Interviewer: The target is a DUF6985 domain-containing protein from Clostridium.

Target sequence: MEMIEDKVFGHLKYDCDWERVYSITMFNRETDIYLSITGEENEEIQDTQRNAFLQFQANKDKILNDSEEKLLEYYIQNYDELAYRLSDDKIEEVLPRVSTIGELGKIMEPTMLVFQRNFDTNINKFGIALGCKWDDEAGIGIRFKNGEIVKIGSDDIILGL

Starting binder: MLLIISILAFRIKRMKHMLGEPQDEELNRRVLDAARRAERGDEAGFEELKAIHEDAVDRLRRR

A model of the two together, with the target as the first chain:
Amino acid sequence: MEMIEDKVFGHLKYDCDWERVYSITMFNRETDIYLSITGEENEEIQDTQRNAFLQFQANKDKILNDSEEKLLEYYIQNYDELAYRLSDDKIEEVLPRVSTIGELGKIMEPTMLVFQRNFDTNINKFGIALGCKWDDEAGIGIRFKNGEIVKIGSDDIILGL
Amino acid sequence: MLLIISILAFRIKRMKHMLGEPQDEELNRRVLDAARRAERGDEAGFEELKAIHEDAVDRLRRR
């Protein structure tokens, strides 16, 4: 697997994208996650991807705090829809009623921070992917534009349209 | 087709992390090879990628 040193992202390994280990604090837990920069091995990393990471780092605490608050809001507002596909005995295990960010952190965990290719120099884009207890396959994705959350849904929203 | 290949590879990577196996180099090589073959239209590559994804889902559900 190819390895490079990027002036902004640091030491990266290619594994379907450029990646490294990166540490964040979310739900009052420090977790190692994948930092992922999308693209092909023979393509240069874009300055728009670098700028998005610099913006993330400059606003890290606010971005992660906003994420926690919006994830809690999303869970509470969509609870019935999430519960619809689960049996009653599974619901108590994987879909508890929660009211605090601390409780939410017991059923979600961050896994990836993603910097998509972006050809619009006027915006910064990135996404955060999380695992969750109730949906091993789809997980949760948070899509950001210019440091603000624009969508929460399944993890594939980070890659797609 | 290329979007679905990207989604499968992305989800496999997320699931590897959740399983505590983020640095399984043999699996990494299988995924990268399968994804590249699938991108070229190789049906066997696409089936391999789907099989890896399904195995990861099954393993997560058993943890």
């Amino acid at each position: 697997m190819e390895m490079i040193e990027d002036k902004v992202f640091g030491h990266l390994k290619y594994d379907c994208d450029w990646e490294r280990v990166y540490s964040i604090t979310m739900f009052n837990r420090e977790t190692d996650i994948y930092l992922s920069i999308t693209g092909e091995e023979n393509e240069e990393i874009q300055d728009t991807q670098r700028n998005a990471f610099l913006q993330f780092q400059a606003n890290k605490d606010k971005i992660l705090n906003d994420s926690e608050e919006k994830l809690l809001e999303y869970y509470i507002q969509n609870y019935d829809e999430l519960a619809y596909r689960l049996s009653d005995d599974k619901i108590e295990e994987v879909l508890p009623r929660v009211s605090t960010i601390g409780e939410l952190g017991k059923i979600m965990e961050p896994t990836m921070l993603v910097f998509q290719r972006n050809f619009d120099t006027n915006i910064n884009k990135f996404g955060i992917a999380l695992g969750c207890k109730w949906d091993d396959e789809a997980g949760i994705g948070i899509r950001f534009k210019n440091g603000e959350i624009v969508k929460i849904g399944s993890d594939d929203i980070i890659l797609g349209l | 087709m290329l979007l679905i290949i990207s989604i499968l590879a992305f989800r496999i990577k997320r699931m590897k992390h959740m399983l505590g196996e983020p640095q399984d180099e043999e699996l990494n090589r299988r995924v990268l090879d399968a994804a590249r073959r699938a991108e070229r239209g190789d049906e066997a590559g696409f089936e391999e990628l789907k099989a890896i994804h399904e195995d990861a889902v099954d393993r997560l559900r058993r943890r």

All structures and binding outcomes here come from computation, not measurement. What happens with F10Y+R11Y in the binder's first helix?

Designer: F10 rests against target M112, V114, A129, D155 and L159, while R11 forms salt bridges with target D155 and D156 and a hydrogen bond to the E137 backbone. Predicted affinity is far lower, and no reliable pose emerges. A hydroxyl in a largely nonpolar patch could be costly, as could losing a positive charge beside acidic residues.

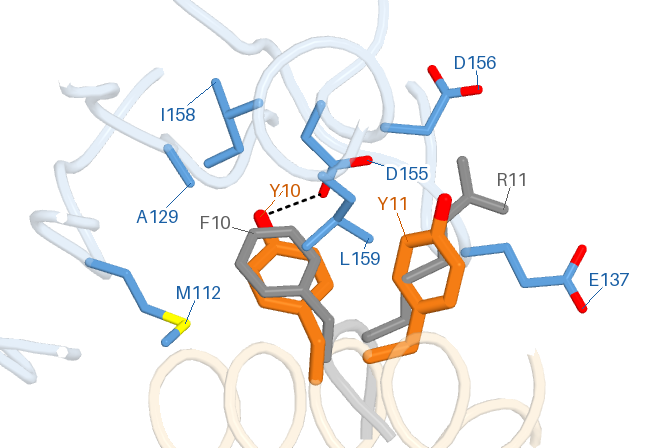
F10Y+R11Y near target M112, A129, E137, D155, D156 and L159, with old side chains gray, new ones orange and target residues blue. These views use one predicted model apiece and draw its polar contacts as dashes; the text follows the consensus of the predictions, so the two can differ.

Interviewer: What about H17R+N28V?

Designer: H17 hydrogen-bonds to the backbone of target D32 and touches Y34 and T111; binder N28 lies against target M1 and D15. The variant is predicted to bind worse. Both new residues keep those contacts and R17 adds target I33, but binder P22 loses target Y34 and binder E25 loses its salt bridge to target K13. The longer arginine may disturb the neighboring loop.

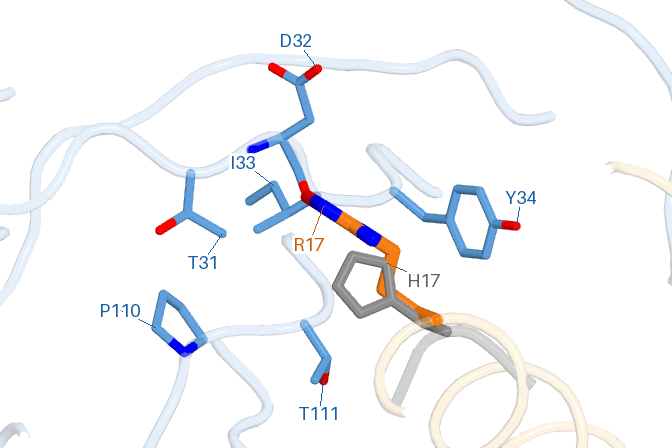
H17R beside target D32, I33, Y34 and T111.

Interviewer: How does M18Y+R61L fare?

Designer: M18 sits against target G131, and R61, in the binder's third helix, grazes target D136 and E137. Predicted affinity is much lower. With no dependable pose, I can only suggest that a rigid ring fits poorly where flexible methionine lies; either edit could be responsible.

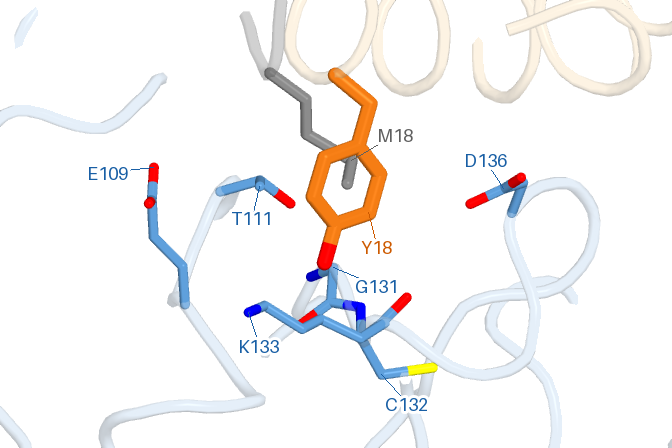
M18Y near target E109, T111 and G131.

Interviewer: And N28Y+R61H?

Designer: N28 touches target M1 and D15, while R61 only brushes target D136 and E137. The pair is predicted to destabilize the complex. Y28 keeps the same partners and H61 hardly reaches D136, but binder H17 and P22 lose their hydrogen bonds to target D32 and Y34. The bulkier residue at 28 may shift this side of the interface.

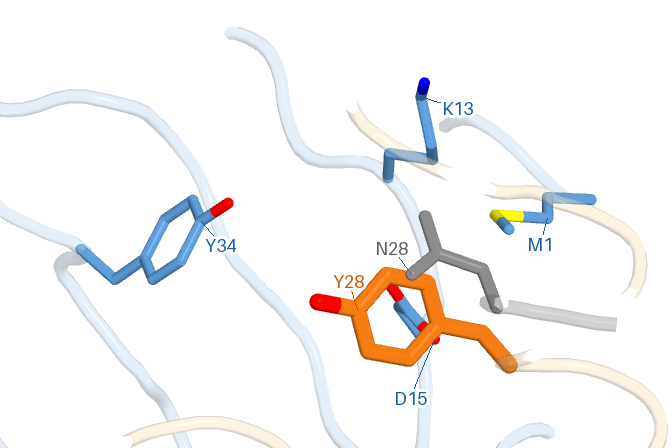
N28Y with target M1, K13, D15 and Y34.

Interviewer: What does R61S do alone?

Designer: It replaces that arginine at the fringe of target D136 and E137. Predicted affinity is higher, so this variant becomes the baseline, the design that later edits build on. S61 scarcely meets D136, and the contacts don't explain the gain.

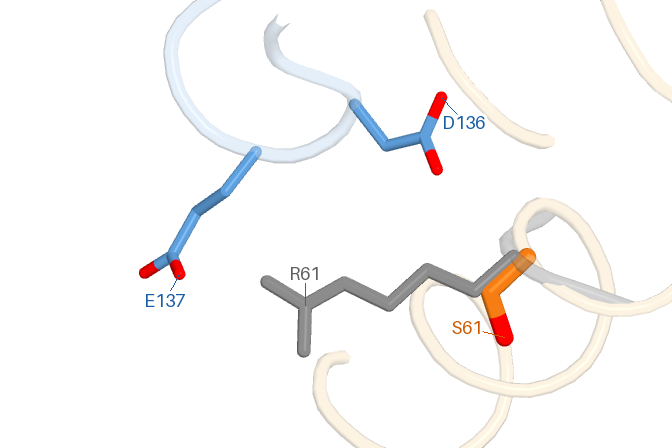
R61S beside target D136 and E137.

Interviewer: What comes of P22S+V57R?

Designer: P22, in the binder's loop, leans on target Y34 and hydrogen-bonds to it through its own backbone. V57 touches target E137. The variant is predicted to bind better, and both edits join the baseline. S22 stays against Y34 without that bond, while binder R57 and R11 each gain a salt bridge to E137. A more flexible loop or a longer side chain at 57 could help, but their effects can't be separated.

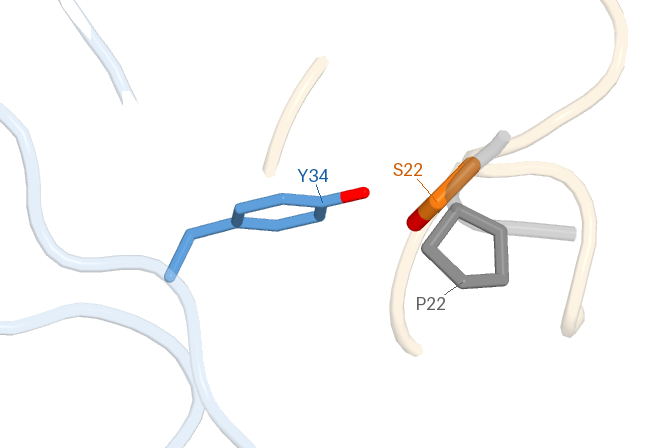
P22S next to target Y34.

Interviewer: How about I7D?

Designer: I7 lies against target D156. With aspartate there, predicted affinity is lower. D7 touches target L159 instead, binder R11 loses its salt bridge to D156, and binder F10 loses target V114. Repulsion from the target's acidic D155 and D156 is a likely cause.

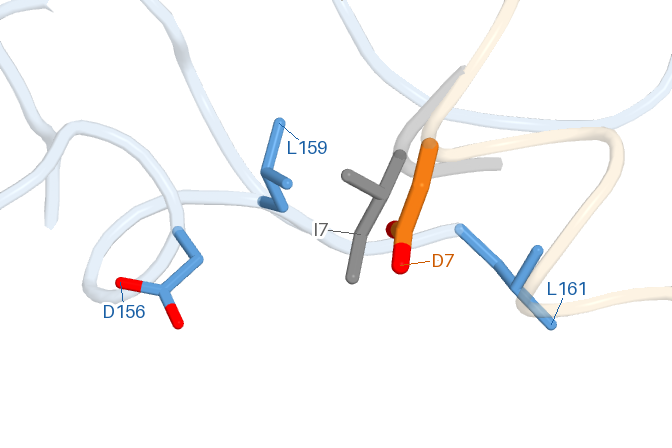
I7D near target D156, L159 and L161.

Interviewer: What happens with Q23L+N28Y?

Designer: Q23 skims target Y34, and N28 rests on target D15. This variant is predicted to bind far worse. Both new side chains meet target C16, and the L23 backbone hydrogen-bonds to D15, but binder R11 and K13 lose salt bridges to target E137 and D15, respectively. That suggests the binder shifts at the expense of its first helix.

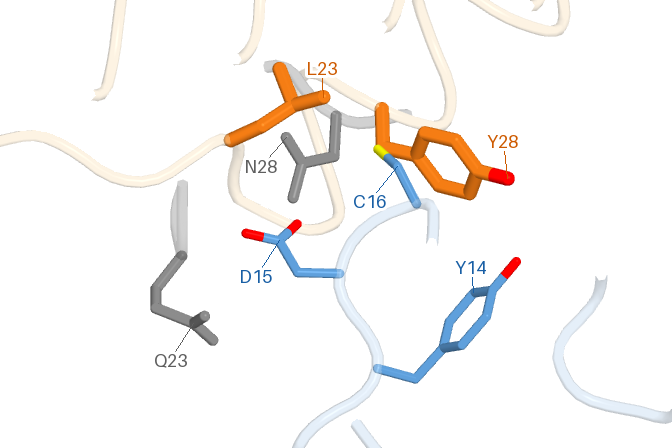
Q23L+N28Y by target Y14, D15 and C16, with the old binder superimposed on the new pose.

Interviewer: And Q23L+S61R?

Designer: Q23 and S61 make only glancing contact, with target Y34 and D136 respectively. Together the edits are predicted to destabilize the complex greatly. L23 finds no lasting partner, R61 forms a salt bridge with D136, and binder K13 loses its bridge to target D15. A new charge pair evidently doesn't guarantee a gain.

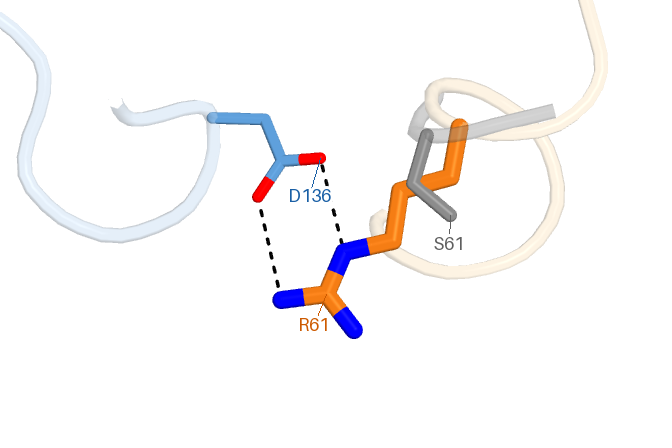
S61R next to target D136.

Interviewer: What does N28Y do by itself?

Designer: N28, in the binder's second helix, contacts target D15. Predicted affinity is lower with tyrosine. Y28 touches target M1 as well as D15, but binder K13 and K16 both lose their salt bridges to D15. The ring probably crowds the charge pairing around that aspartate.

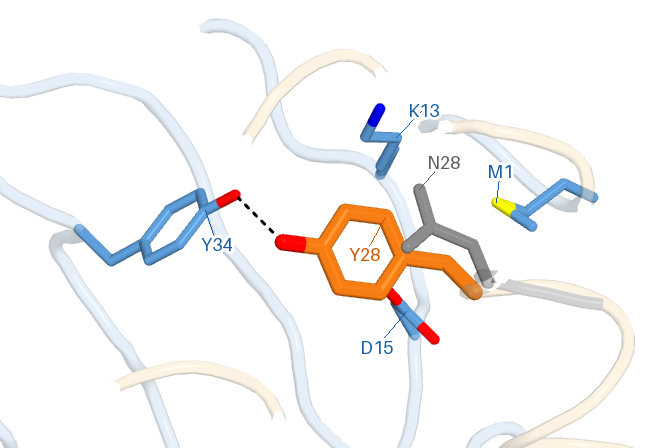
N28Y among target M1, K13, D15 and Y34.

Interviewer: How does D33E+S61R turn out?

Designer: D33, also in the second helix, has no consistent target contact, and S61 just grazes target D136. The variant is predicted to bind much worse. E33 still has no partner, R61 pairs with D136, and binder R57 loses its packing against target E137. These small changes don't account for so large a drop.

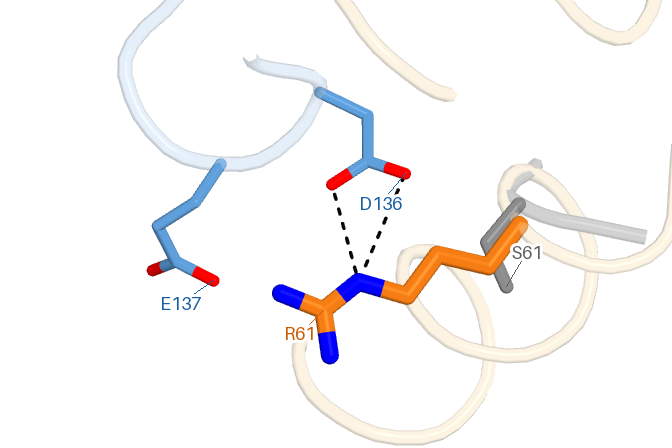
S61R with target D136 and E137.

Interviewer: What about M18A?

Designer: M18 lies across target E109, T111 and G131. Shortening it is predicted to destabilize the complex. A18 makes no steady contact, so it probably leaves bare a surface that methionine covers.

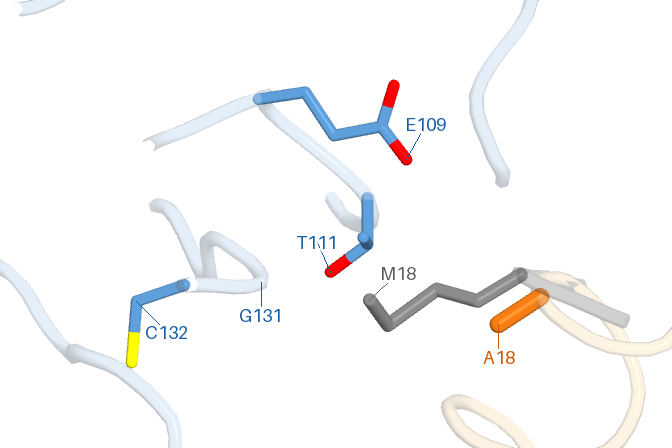
M18A near target E109, T111 and G131.

Interviewer: And H53K+S61R?

Designer: H53 hydrogen-bonds to target E137, while S61 brushes target D136. Predicted affinity is about the same, and neither edit is kept. K53 forms a salt bridge with E137 and R61 with D136, while binder L60 loses contact with D136. The lysine may offset a cost of arginine at 61, though no variant isolates it.

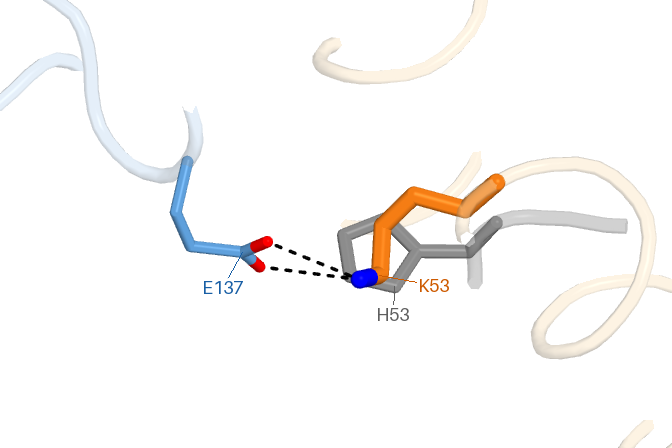
H53K beside target E137.

Interviewer: What does M15Y change?

Designer: M15, in the binder's first helix, touches target E137. The variant is predicted to bind about as well as the baseline, which stays. Y15 adds a hydrogen bond to the E137 backbone while binder H53 loses its own bond to E137, so the changes may cancel.

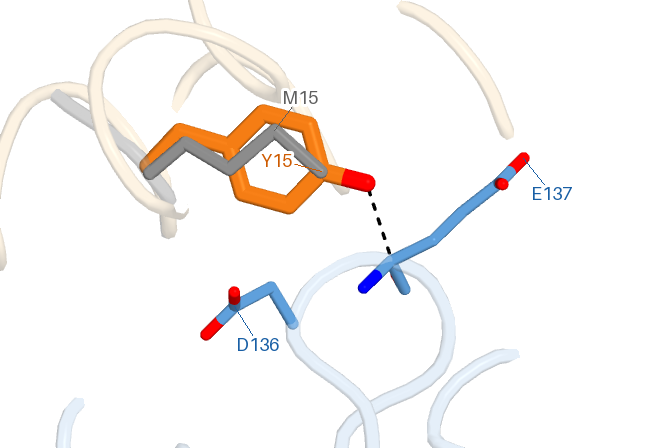
M15Y near target D136 and E137.

Interviewer: How about K13R+M15Y?

Designer: Binder K13 forms salt bridges with target D15, D17 and E19, hydrogen-bonds to the D15 backbone and touches M112; binder M15 rests on target E137. Predicted affinity is higher, and both edits enter the baseline. R13 keeps the backbone bond and the bridges to D17 and E19, lies against D15 and D17, and adds a hydrogen bond to target S36. Y15 again bonds to the E137 backbone. Since M15Y alone changes little, the arginine likely drives the gain, at least alongside Y15. Its broad guanidinium group can serve several polar partners at once.

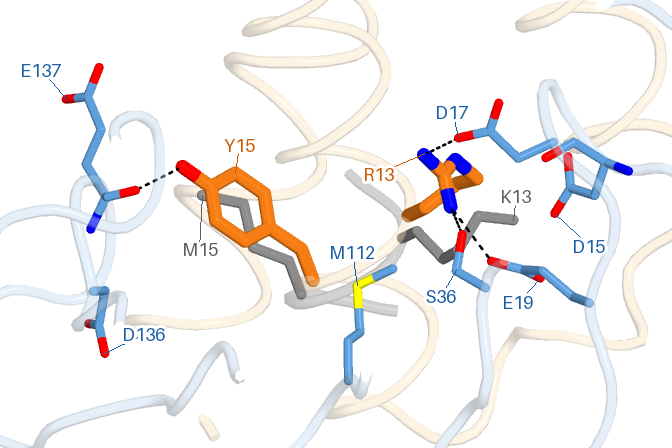
K13R+M15Y with target D15, D17, E19, S36 and E137.

Interviewer: What follows from R11Q+S61Y?

Designer: R11 now pairs with target E137, D155 and D156 and bonds to the E137 backbone, and S61 hydrogen-bonds to target D136. The variant is predicted to bind far worse. Q11 retains only the backbone bond, while Y61 touches D136 and bonds to the backbone of target C132. Removing a positive charge from this acidic cluster is the likeliest cause, although the tyrosine may contribute.

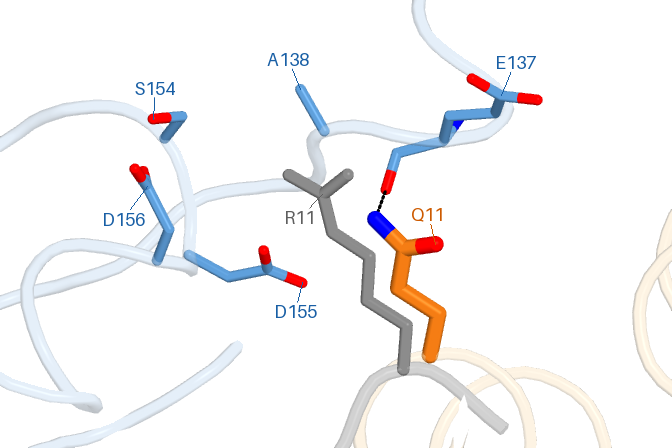
R11Q among target E137, S154, D155 and D156.

Interviewer: And N28V on its own?

Designer: N28 still sits against target D15. Predicted affinity is essentially unchanged, so the baseline keeps asparagine. V28 holds the same contact, though binder E25 loses its salt bridge to target K13. A compact residue seems sufficient here, which points toward H17R as the cost in H17R+N28V, albeit on a different baseline.

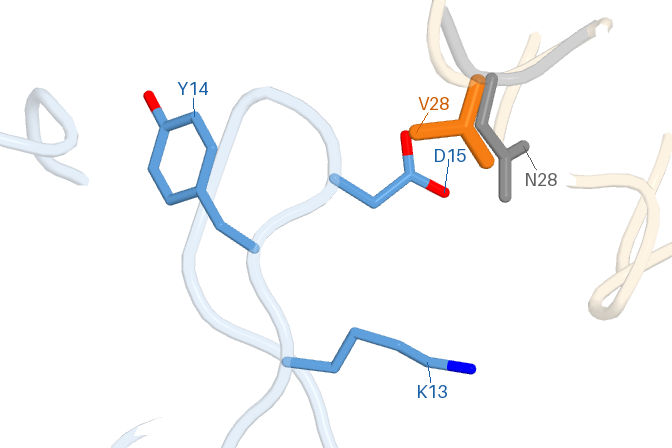
N28V near target K13, Y14 and D15.

Interviewer: What happens with R14H+Y15F?

Designer: R14 touches target T111 and M112, pairs with D155 and bonds to the backbones of D136 and E137. Binder Y15 also bonds to the E137 backbone. The edits are predicted to destabilize the complex severely. H14 hydrogen-bonds to target T111 and D155 and nestles against A129, L130 and G139, but F15 hardly reaches the target and binder R11 loses its bridge to E137. The added packing apparently can't replace the lost charge and backbone bonds, though the blame can't be divided between the edits.

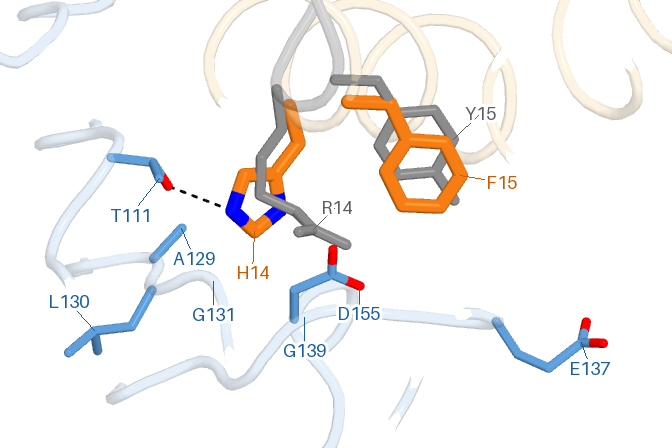
R14H+Y15F with target T111, A129, E137, G139 and D155.

Interviewer: How does R57L fare?

Designer: R57 lies along target E137 and forms a salt bridge with it. The variant is predicted to bind about equally well, and arginine stays. L57 touches target D136 and E137, while binder E54 ends up near the like-charged E137. Packing at this position may matter as much as charge.

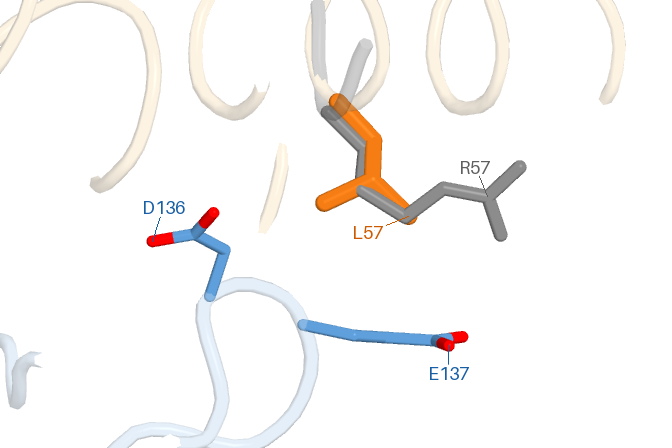
R57L beside target D136 and E137.

Interviewer: Which design comes out best overall?

Designer: The one carrying K13R+M15Y+P22S+V57R+R61S. Its predicted affinity is far higher than the starting binder's, and its interface is modelled with confidence.

Final sequence: MLLIISILAFRIRRYKHMLGESQDEELNRRVLDAARRAERGDEAGFEELKAIHEDARDRLSRR

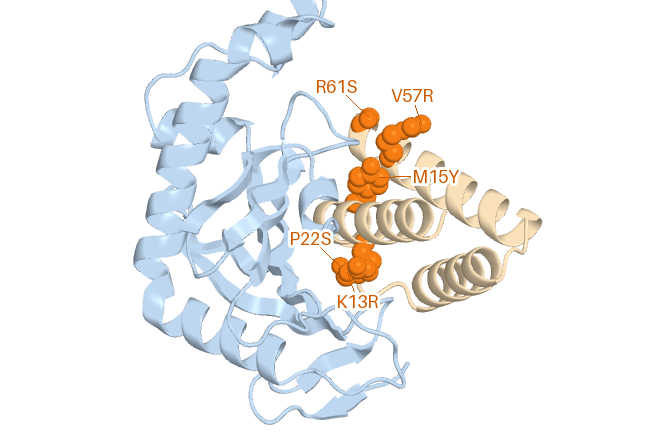
The whole final complex, with the target pale blue, the binder pale orange and the side chains that differ from the start as orange spheres.

Interviewer: What does this target want from a binder?

Designer: The predictions favor a positively charged first helix that meets the target's acidic patches. Binder R11 and R14 engage target D155 and the loop around E137, while binder R13 reaches target D17, E19 and S36. All three also hydrogen-bond to the target's backbone. Nonpolar side chains sit among them, with binder F10 on target M112, V114, A129 and L159, and binder M18 over target T111 and G131.

Around that core, the predictions favor a small serine at binder position 61 and a compact residue at 28. Position 57 accepts arginine or leucine, position 15 accepts methionine or tyrosine, and S22 is supported only as part of a pair.

They disfavor aspartate at binder position 7, alanine at 18 and tyrosine at 28. Variants replacing F10, R11 or R14 are predicted to bind far worse, and the one replacing H17 worse, though each carries a second edit. Positive charge isn't favored everywhere, either: arginine at 61 can pair with target D136, yet no variant that restores it has higher predicted affinity.